The target is the small ribosomal subunit protein bS6 from an Aerophobetes bacterium.

Target sequence: MDTYEVILAFQPELDEEIRKATLEKLESIISDGKGKIEDLNQLGMRKFAYEVKKAKEGFFVLASFQTEPSQISRIREFLNSDEVIVRAMLTKQRIPAKGEKDGQSEQSAVDRTSHQGT

Starting minibinder sequence: EFEFEFEFDEDMPEEEQFERLYKKAKRVLRNAGPKGIKKIAKNFARGLKKLIKRSKVSAEDAAMYKFNMYLLLREYLGDEEAEELIEEIMNQ

Modelled complex:
């Protein structure tokens, strides 16, 4: 099991219900591959650094999850084929010190470091 | 030599420092030949990593800065190579 981070940009005009359904589908694919989402943070509407032809902004979601490396191409295929995901960036966490900076965890107050907890 | 180096300016607001980093990277990448693109991209990522650490930005803002770098780099490297480069820098 390795830890991964994904940043998703959804279409700005997307219905909340469709966005949630898409996130549930992603969670299901990860779960089916025996992975687990460790943290999911809906960042909300943000502007792209420069215009993407379809949109000037998107609804962003930041998630961290664990999965087997063999599952990554399947997850990437979903991210690329889904019609409502404008863009996704998927990166592996090679050797997280504790996972508290890059992986953000809700397991305990100690594991809250770097997550968006107020 | 066309090395992309980021110089930290303590008197400049953090947001402006990020803007300058992106603007410089865009300019250097646009003017680079095909052989220099990967080197410039790596130096851009290293500069961004340094600036994120010094600025102590939120995890949300750090993620957005990385994503915006990915958006720029993918135009020159393609999606997979841009992701791999960002992954490589995060493990250094």
């Amino acid at each position: 099991m390795d830890t991964y981070e994904v940043i998703l940009a959804f279409q700005p005009e997307l219905d909340e219900e469709i966005r949630k359904a898409t996130l549930e589908k992603l969670e299901s694919i990860i779960s089916d591959g025996k992975g687990k989402i460790e943290d999911l943070n809906q960042l909300g509407m943000r502007k792209f650094a420069y215009e993407v032809k379809k949109a000037k902004e998107g609804f962003f979601v930041l998630a961290s999850f664990q999965t087997e490396p063999s599952q990554i191409s399947r997850i990437r295929e979903f991210l690329n084929s889904d019609e409502v995901i404008v863009r996704a960036m998927l990166t592996k966490q090679r050797i997280p010190a504790k996972g508290e900076k890059d992986g953000q965890s809700e397991q305990s107050a100690v594991d809250r470091t770097s997550h968006q907890g107020t | 030599e066309f090395e992309f180096e980021f110089e930290f300016d303590e008197d400049m607001p953090e947001e402006e420092q990020f803007e300058r980093l992106y603007k410089k990277a865009k300019r250097v990448l646009r003017n680079a030949g095909p052989k220099g693109i990967k080197k410039i991209a790596k130096n851009f990522a290293r500069g961004l990593k340094k600036l994120i650490k010094r600025s102590k930005v939120s995890a949300e803002d750090a993620a957005m800065y990385k994503f915006n770098m990915y958006l720029l780099l993918r135009e020159y490297l393609g999606d997979e190579e841009a992701e791999e480069l960002i992954e490589e820098i995060m493990n250094q």

All structures and outcomes here are computed predictions, with no experiment behind them.

The first design makes the mutations E75D, E83M and E87Y in the starting binder, our initial template. Glu75 has no steady partner, Glu83 forms a salt bridge with target Arg76, and Glu83 and Glu87 hydrogen-bond to the target backbone at Leu90 and Lys92, respectively. The design is predicted to bind more weakly. Met83 and Tyr87 lie along the target from Leu90 to Arg94, but this packing may not repay the lost polar bonds.

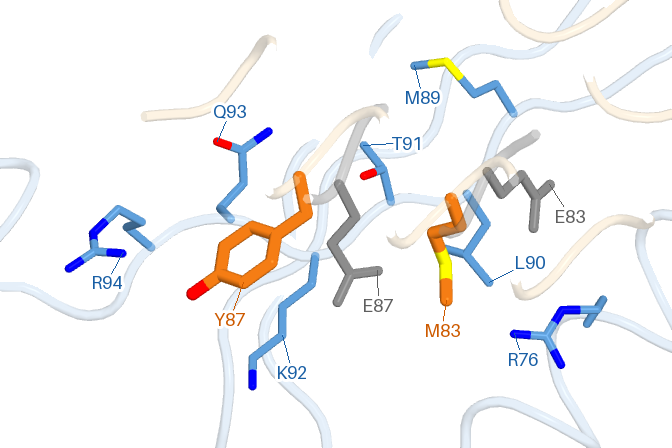
E83M and E87Y near target Arg76 and Met89 to Arg94, with old side chains gray, new ones orange and target residues blue. Here and below, any dashes link polar atoms that lie close in one sampled model; the text follows the consensus of the predictions, so the two can differ.

Next come Y70W, E75Q and E87V. In the template, Tyr70 rests on target Arg87 and Met89, Glu75 is unengaged, and Glu87 meets target Thr91 and Lys92. The result is a predicted gain, and this design becomes the template. Trp70 also reaches target Ala88, Gln75 hydrogen-bonds to target Tyr50, and Val87 stays against Thr91 on the target strand. The broader ring and the new bond plausibly help, though their contributions cannot be separated.

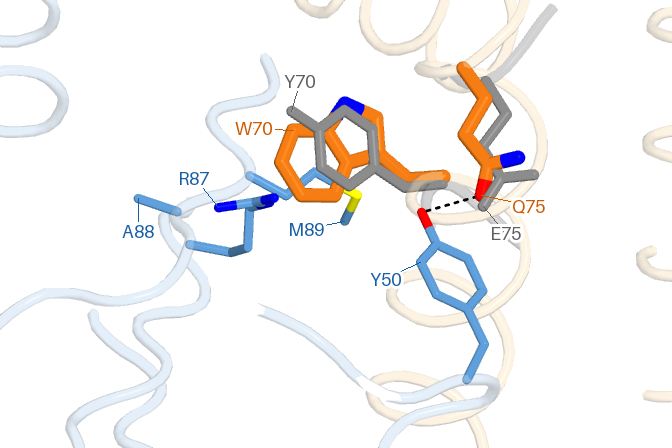
Y70W and E75Q with target Tyr50, Arg87, Ala88 and Met89.

A63S and M64V alter neighbors in binder helix 3, where Ala63 only grazes target Ile7 and Leu62, and Met64 lies on target Leu43, Arg46 and Phe60. The pair is expected to enhance affinity and is carried forward. Ser63 settles against Leu62, while Val64 keeps Arg46 and Phe60. Binder Glu15, Tyr22 and Phe67 pick up target Lys47, Ala49 and Ala9, respectively, so perhaps a shorter side chain at 64 lets the binder sit closer.

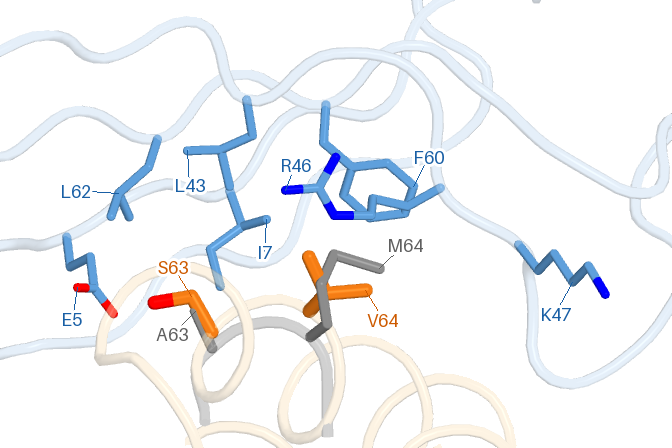
M64V and A63S among target Ile7, Leu43, Arg46, Phe60 and Leu62.

W70F and R74S replace the tryptophan covering target Arg87, Ala88 and Met89, and an arginine lying near the like charge of Arg87. This design comes out behind in the prediction. Phe70 touches the same residues, and target Arg87 gains a hydrogen bond from Ser74 and a salt bridge from binder Asp79. These favorable-looking contacts do not explain the result, although the smaller ring may bury less surface.

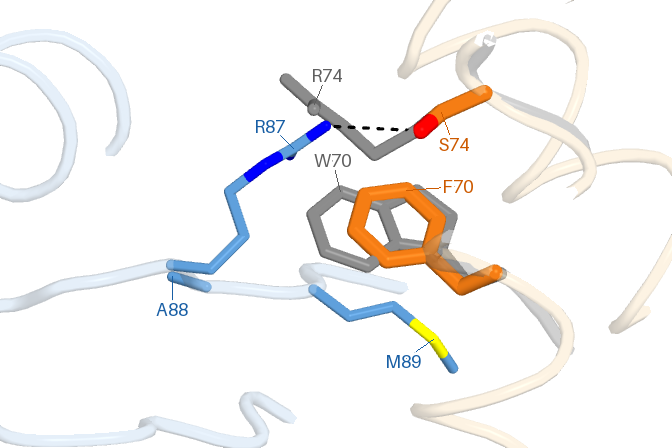
W70F and R74S beside target Arg87, Ala88 and Met89.

Consider E60R, E83A and I86V. Glu60 hydrogen-bonds to target Asn41 and touches Leu43, Glu83 holds target Arg76 and the Leu90 backbone, and Ile86 leans on target Met89. The combination is predicted to be deleterious. Arg60 and Val86 retain the old partners, whereas Ala83 touches only Met89. Removing acids from a face that meets several target arginines could be the cost.

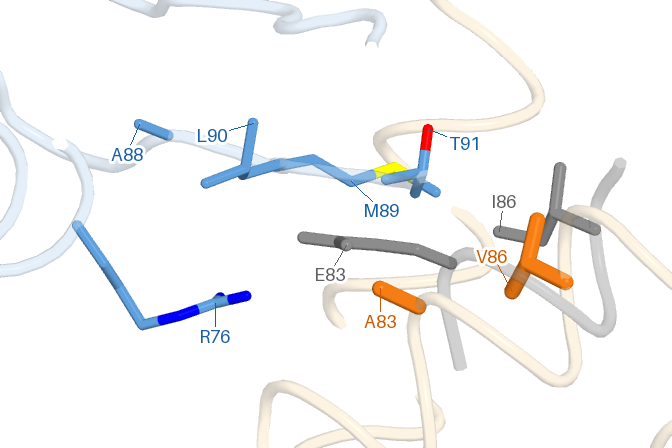
E83A and I86V with target Arg76, Met89 and Leu90.

E60R is now paired with D61N, changing the acids that contact target Asn41 and Arg46, respectively. Binding is predicted to weaken. Arg60 still bonds to Asn41, but Asn61 offers Arg46 a neutral hydrogen bond in place of a salt bridge, and binder Glu83 lets go of target Leu90. Poorer charge complementarity is a likely reason.

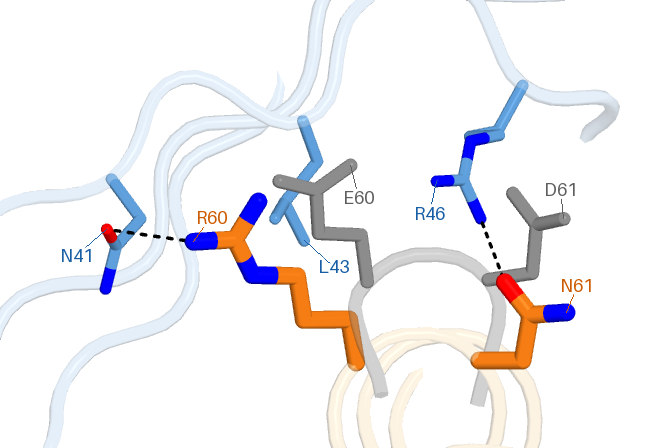
E60R and D61N facing target Asn41, Leu43 and Arg46.

S63A, E83D and V87F affect the contacts of Ser63 with target Leu62, of Glu83 with target Arg76, Leu90 and Thr91, and of Val87 with Thr91. The predicted loss is large. Ala63 and Phe87 both pack against the target, but Asp83 finds no lasting partner and the binder shifts. Aspartate, a carbon shorter than glutamate, may carry its charge into the interface without reaching anything that satisfies it.

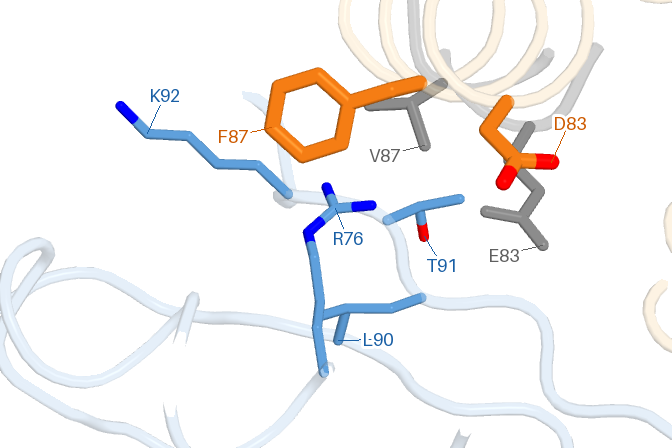
V87F and E83D near target Arg76 and Leu90 to Lys92, with the old binder laid onto the new pose.

D61H and E83Q replace the acids paired with target Arg46 and Arg76. The design is predicted to bind much more weakly. His61 hydrogen-bonds to Arg46 and Gln83 keeps the bond to the target's Leu90 backbone, yet both salt bridges are gone. This suggests that hydrogen bonds cannot stand in for charge at both sites together.

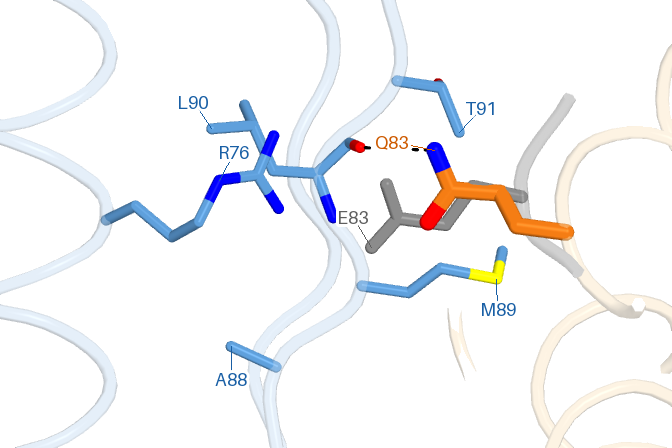
E83Q beside target Arg76, Leu90 and Thr91.

Now take K66L, F67Y and E83V. Lys66 pairs with target Glu5 and Glu83 with target Arg76, while Phe67 nestles in a target patch that includes Ile7, Ala9, Phe48, Phe60 and Met89. These mutations are expected to reduce affinity sharply. The binder moves, both salt bridges disappear, Leu66 meets target Pro96, and Tyr67 bonds to the backbone of target Arg87. Burying a hydroxyl in so nonpolar a site may add to the cost of the lost charges.

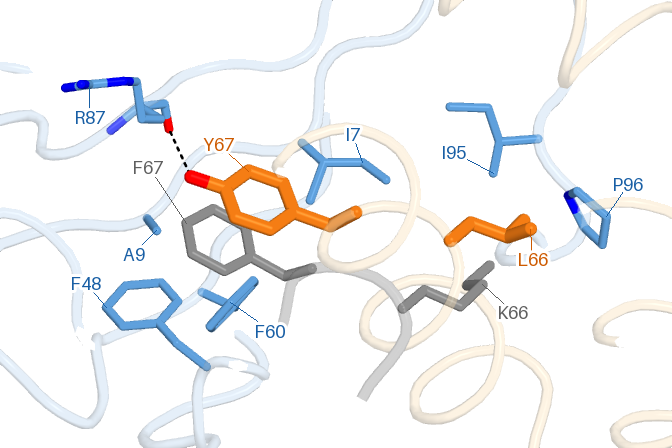
F67Y and K66L with target Ile7, Ala9, Phe48, Phe60, Arg87 and Pro96.

N68Q and E80V change an asparagine that bonds to the target backbone at Lys47 and Ala49, and a glutamate that pairs with target Arg76. The prediction puts this design behind the template. In a shifted pose, Gln68 keeps the Ala49 bond but loses the one to Lys47, and Val80 merely touches Arg76. Backbone bonds demand precise geometry, which the longer amide probably matches less well.

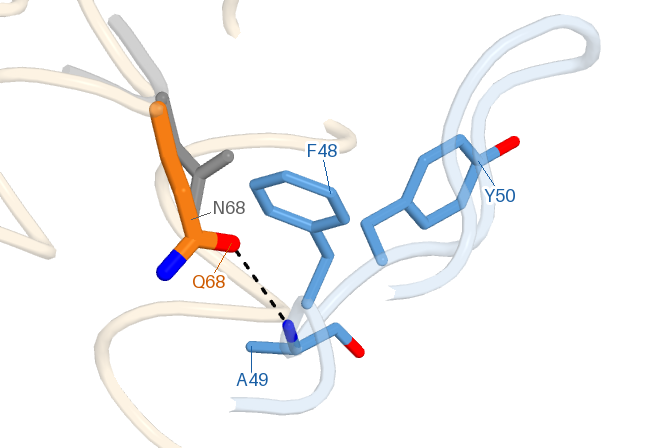
N68Q by target Phe48, Ala49 and Tyr50, with the old binder overlaid on the new pose.

E83I and V87W sit in binder helix 4, where Glu83 bonds to target Arg76 and Leu90, and Val87 touches target Thr91. They are predicted to be strongly deleterious. Trp87 stretches along the target from Thr91 to Arg94, but Ile83 makes no polar bonds and binder Glu80 stops packing against Arg76. A wider nonpolar footprint seems a poor trade on this largely polar stretch.

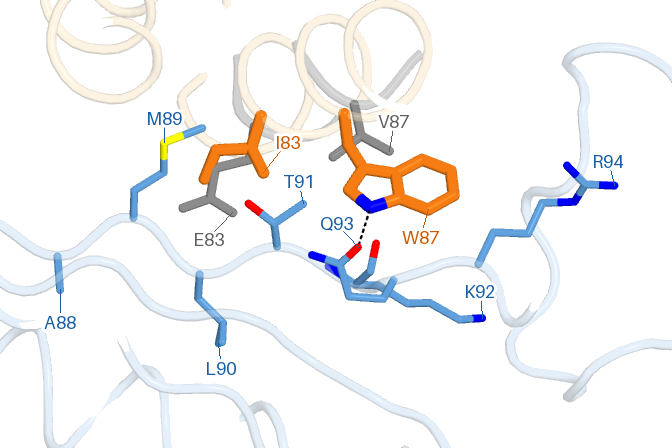
E83I and V87W along target Ala88 to Arg94.

R74D reverses the binder charge beside target Arg87, and N91Q lengthens a residue resting on target Arg94. Together they give a predicted loss. Asp74 forms a salt bridge with Arg87, and Gln91 bonds to target Gln93 and the Arg94 backbone. Binder Ile86 does leave target Met89, but otherwise the contacts offer no explanation.

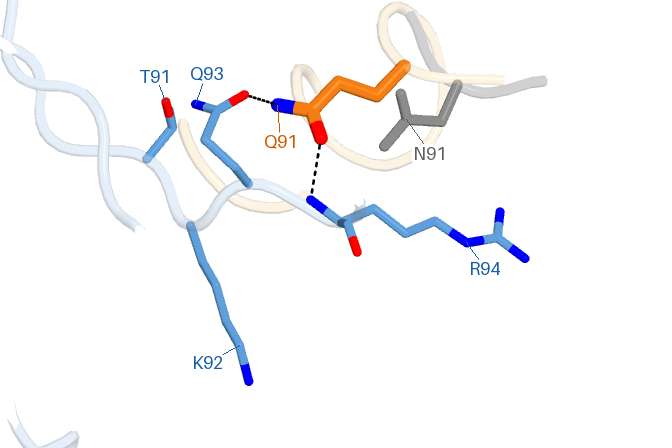
N91Q near target Thr91 to Arg94, with the old binder superimposed on the new pose.

Q75E and E83G alter the glutamine against target Tyr50 and the glutamate bonded to target Arg76 and Leu90. The pair is predicted to be neutral, and the template stays. Glu75 hydrogen-bonds to Tyr50, while Gly83 just brushes target Thr91. So Glu83 is not indispensable: either Glu75 compensates, or having no side chain at 83 costs less than having an ill-suited one.

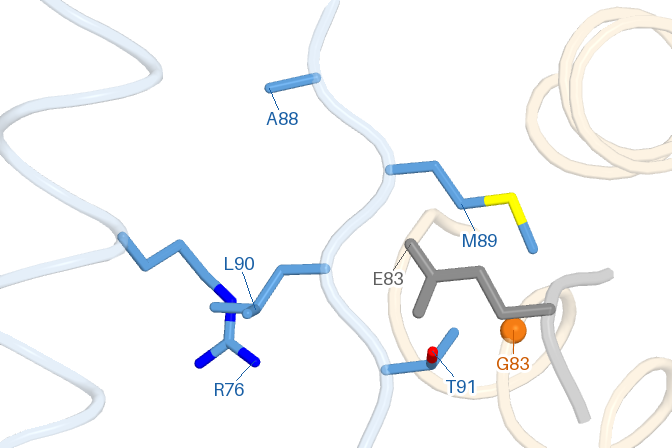
E83G with target Arg76, Leu90 and Thr91.

Y22F and E83M modify the helix 1 tyrosine that touches target Ala49 and, again, the glutamate paired with target Arg76. Affinity is expected to fall. Phe22 keeps Ala49 and Met83 lies on target Met89, but the binder repositions and its Glu80 also parts from Arg76. Leaving that arginine without either acid may be the penalty.

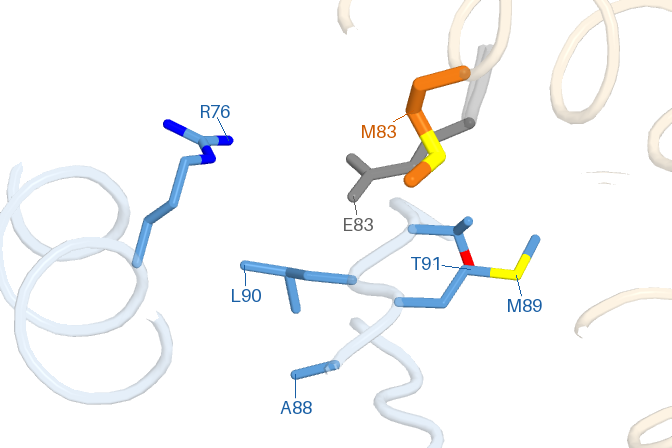
E83M near target Arg76, Met89 and Leu90.

F44A and L72V shrink two binder residues: Phe44 in helix 2, which has no stable contact with the target, and Leu72, which lies against target Tyr50. This design is predicted to bind more tightly and becomes the template. Ala44 remains out of contact, and Val72 only skims target Ala49 and Tyr50. The contacts do not account for the gain, which might arise from how the binder's own helices pack.

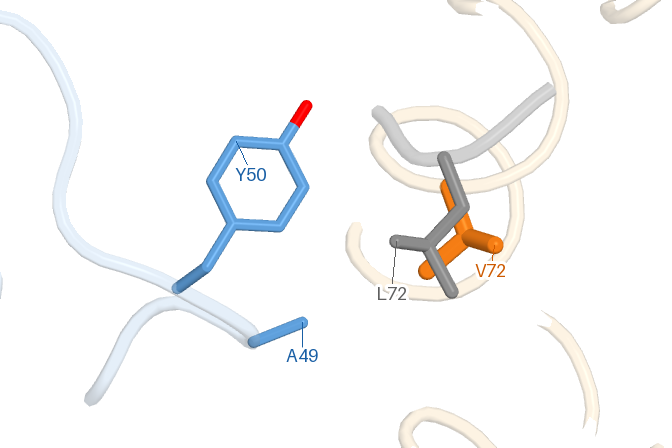
L72V beside target Ala49 and Tyr50, with the old binder laid onto the new pose.

E19D, F67Y and L71K come together. Glu19 hardly reaches target Lys47, Phe67 occupies the nonpolar patch, and Leu71 contacts target Phe48, Tyr50, Val52 and Arg87. The design comes out far behind in the prediction. Asp19 has no steady partner, Tyr67 again bonds to the Arg87 backbone, and Lys71 retains only Phe48. A hydroxyl and a charge probably suit this hydrophobic center poorly, though neither is tested alone.

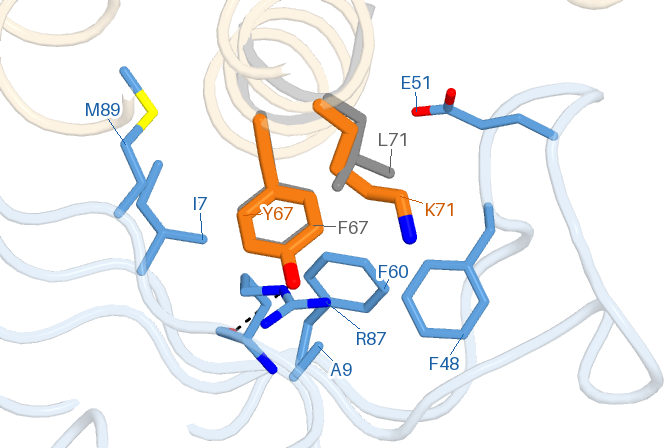
F67Y and L71K among target Ile7, Ala9, Phe48, Phe60 and Arg87.

E19L and E83R replace the glutamate grazing target Lys47 and the one bonded to target Arg76 and Leu90. Weaker binding is predicted. Leu19 makes little contact, Arg83 brings a positive charge near Arg76, and the pose changes. Repulsion is a reasonable suspect.

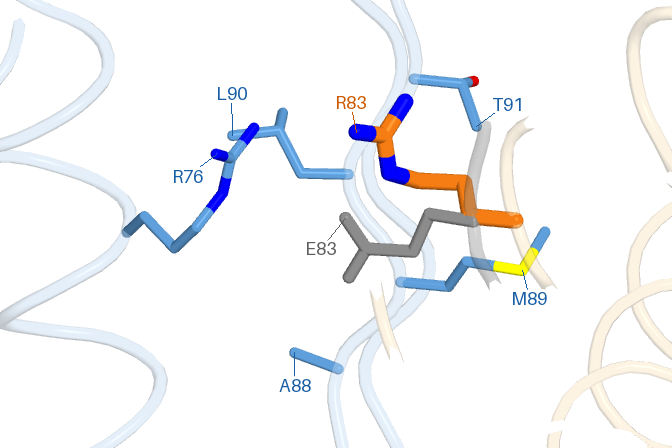
E83R with target Arg76, Met89 and Thr91.

The best design overall carries F44A, A63S, M64V, Y70W, L72V, E75Q and E87V. It is predicted to bind much more tightly than the starting binder, and its interface is modelled with confidence.

Its sequence: EFEFEFEFDEDMPEEEQFERLYKKAKRVLRNAGPKGIKKIAKNAARGLKKLIKRSKVSAEDASVYKFNMWLVLRQYLGDEEAEELIVEIMNQ

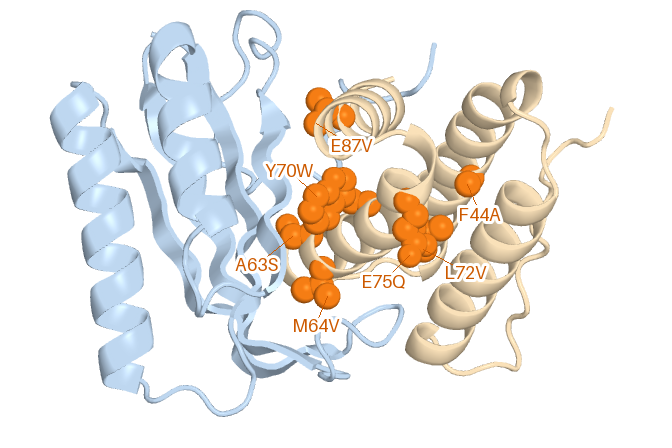
The whole final complex, with the target pale blue, the binder pale orange and side chains that differ from the start as orange spheres.

The predictions favor a binder whose helix 3 presents a hydrophobic center: Phe67 on the target patch around Ile7, Phe48 and Phe60, a broad tryptophan at 70 over target Arg87 to Met89, and leucine at 71 against target Phe48, Tyr50 and Val52. Compact residues are favored nearby at binder positions 63, 64 and 72, as is alanine at 44 away from the interface, although all arrive in combinations. A short amide at 68 fits the target backbone, and Gln75 rests on target Tyr50.

Around this center, the predictions favor complementary charges, with binder Asp61 facing target Arg46, Lys66 facing target Glu5, and Glu80 and Glu83 facing target Arg76. Glu83 also bonds to the target's Leu90 backbone, and of the designs replacing it only the one with glycine and Q75E holds level. Modest nonpolar side chains at 86 and 87 suit target Met89 and Thr91.

Designs fare worse in the predictions when they include polar groups at 67 or 71, aromatic bulk at 87, arginine at 60 or 83, or loss of the acids at 61 or 80. Both designs that replace binder Arg74 also fall behind despite new bonds to target Arg87, so an added contact alone is no reason to expect tighter binding.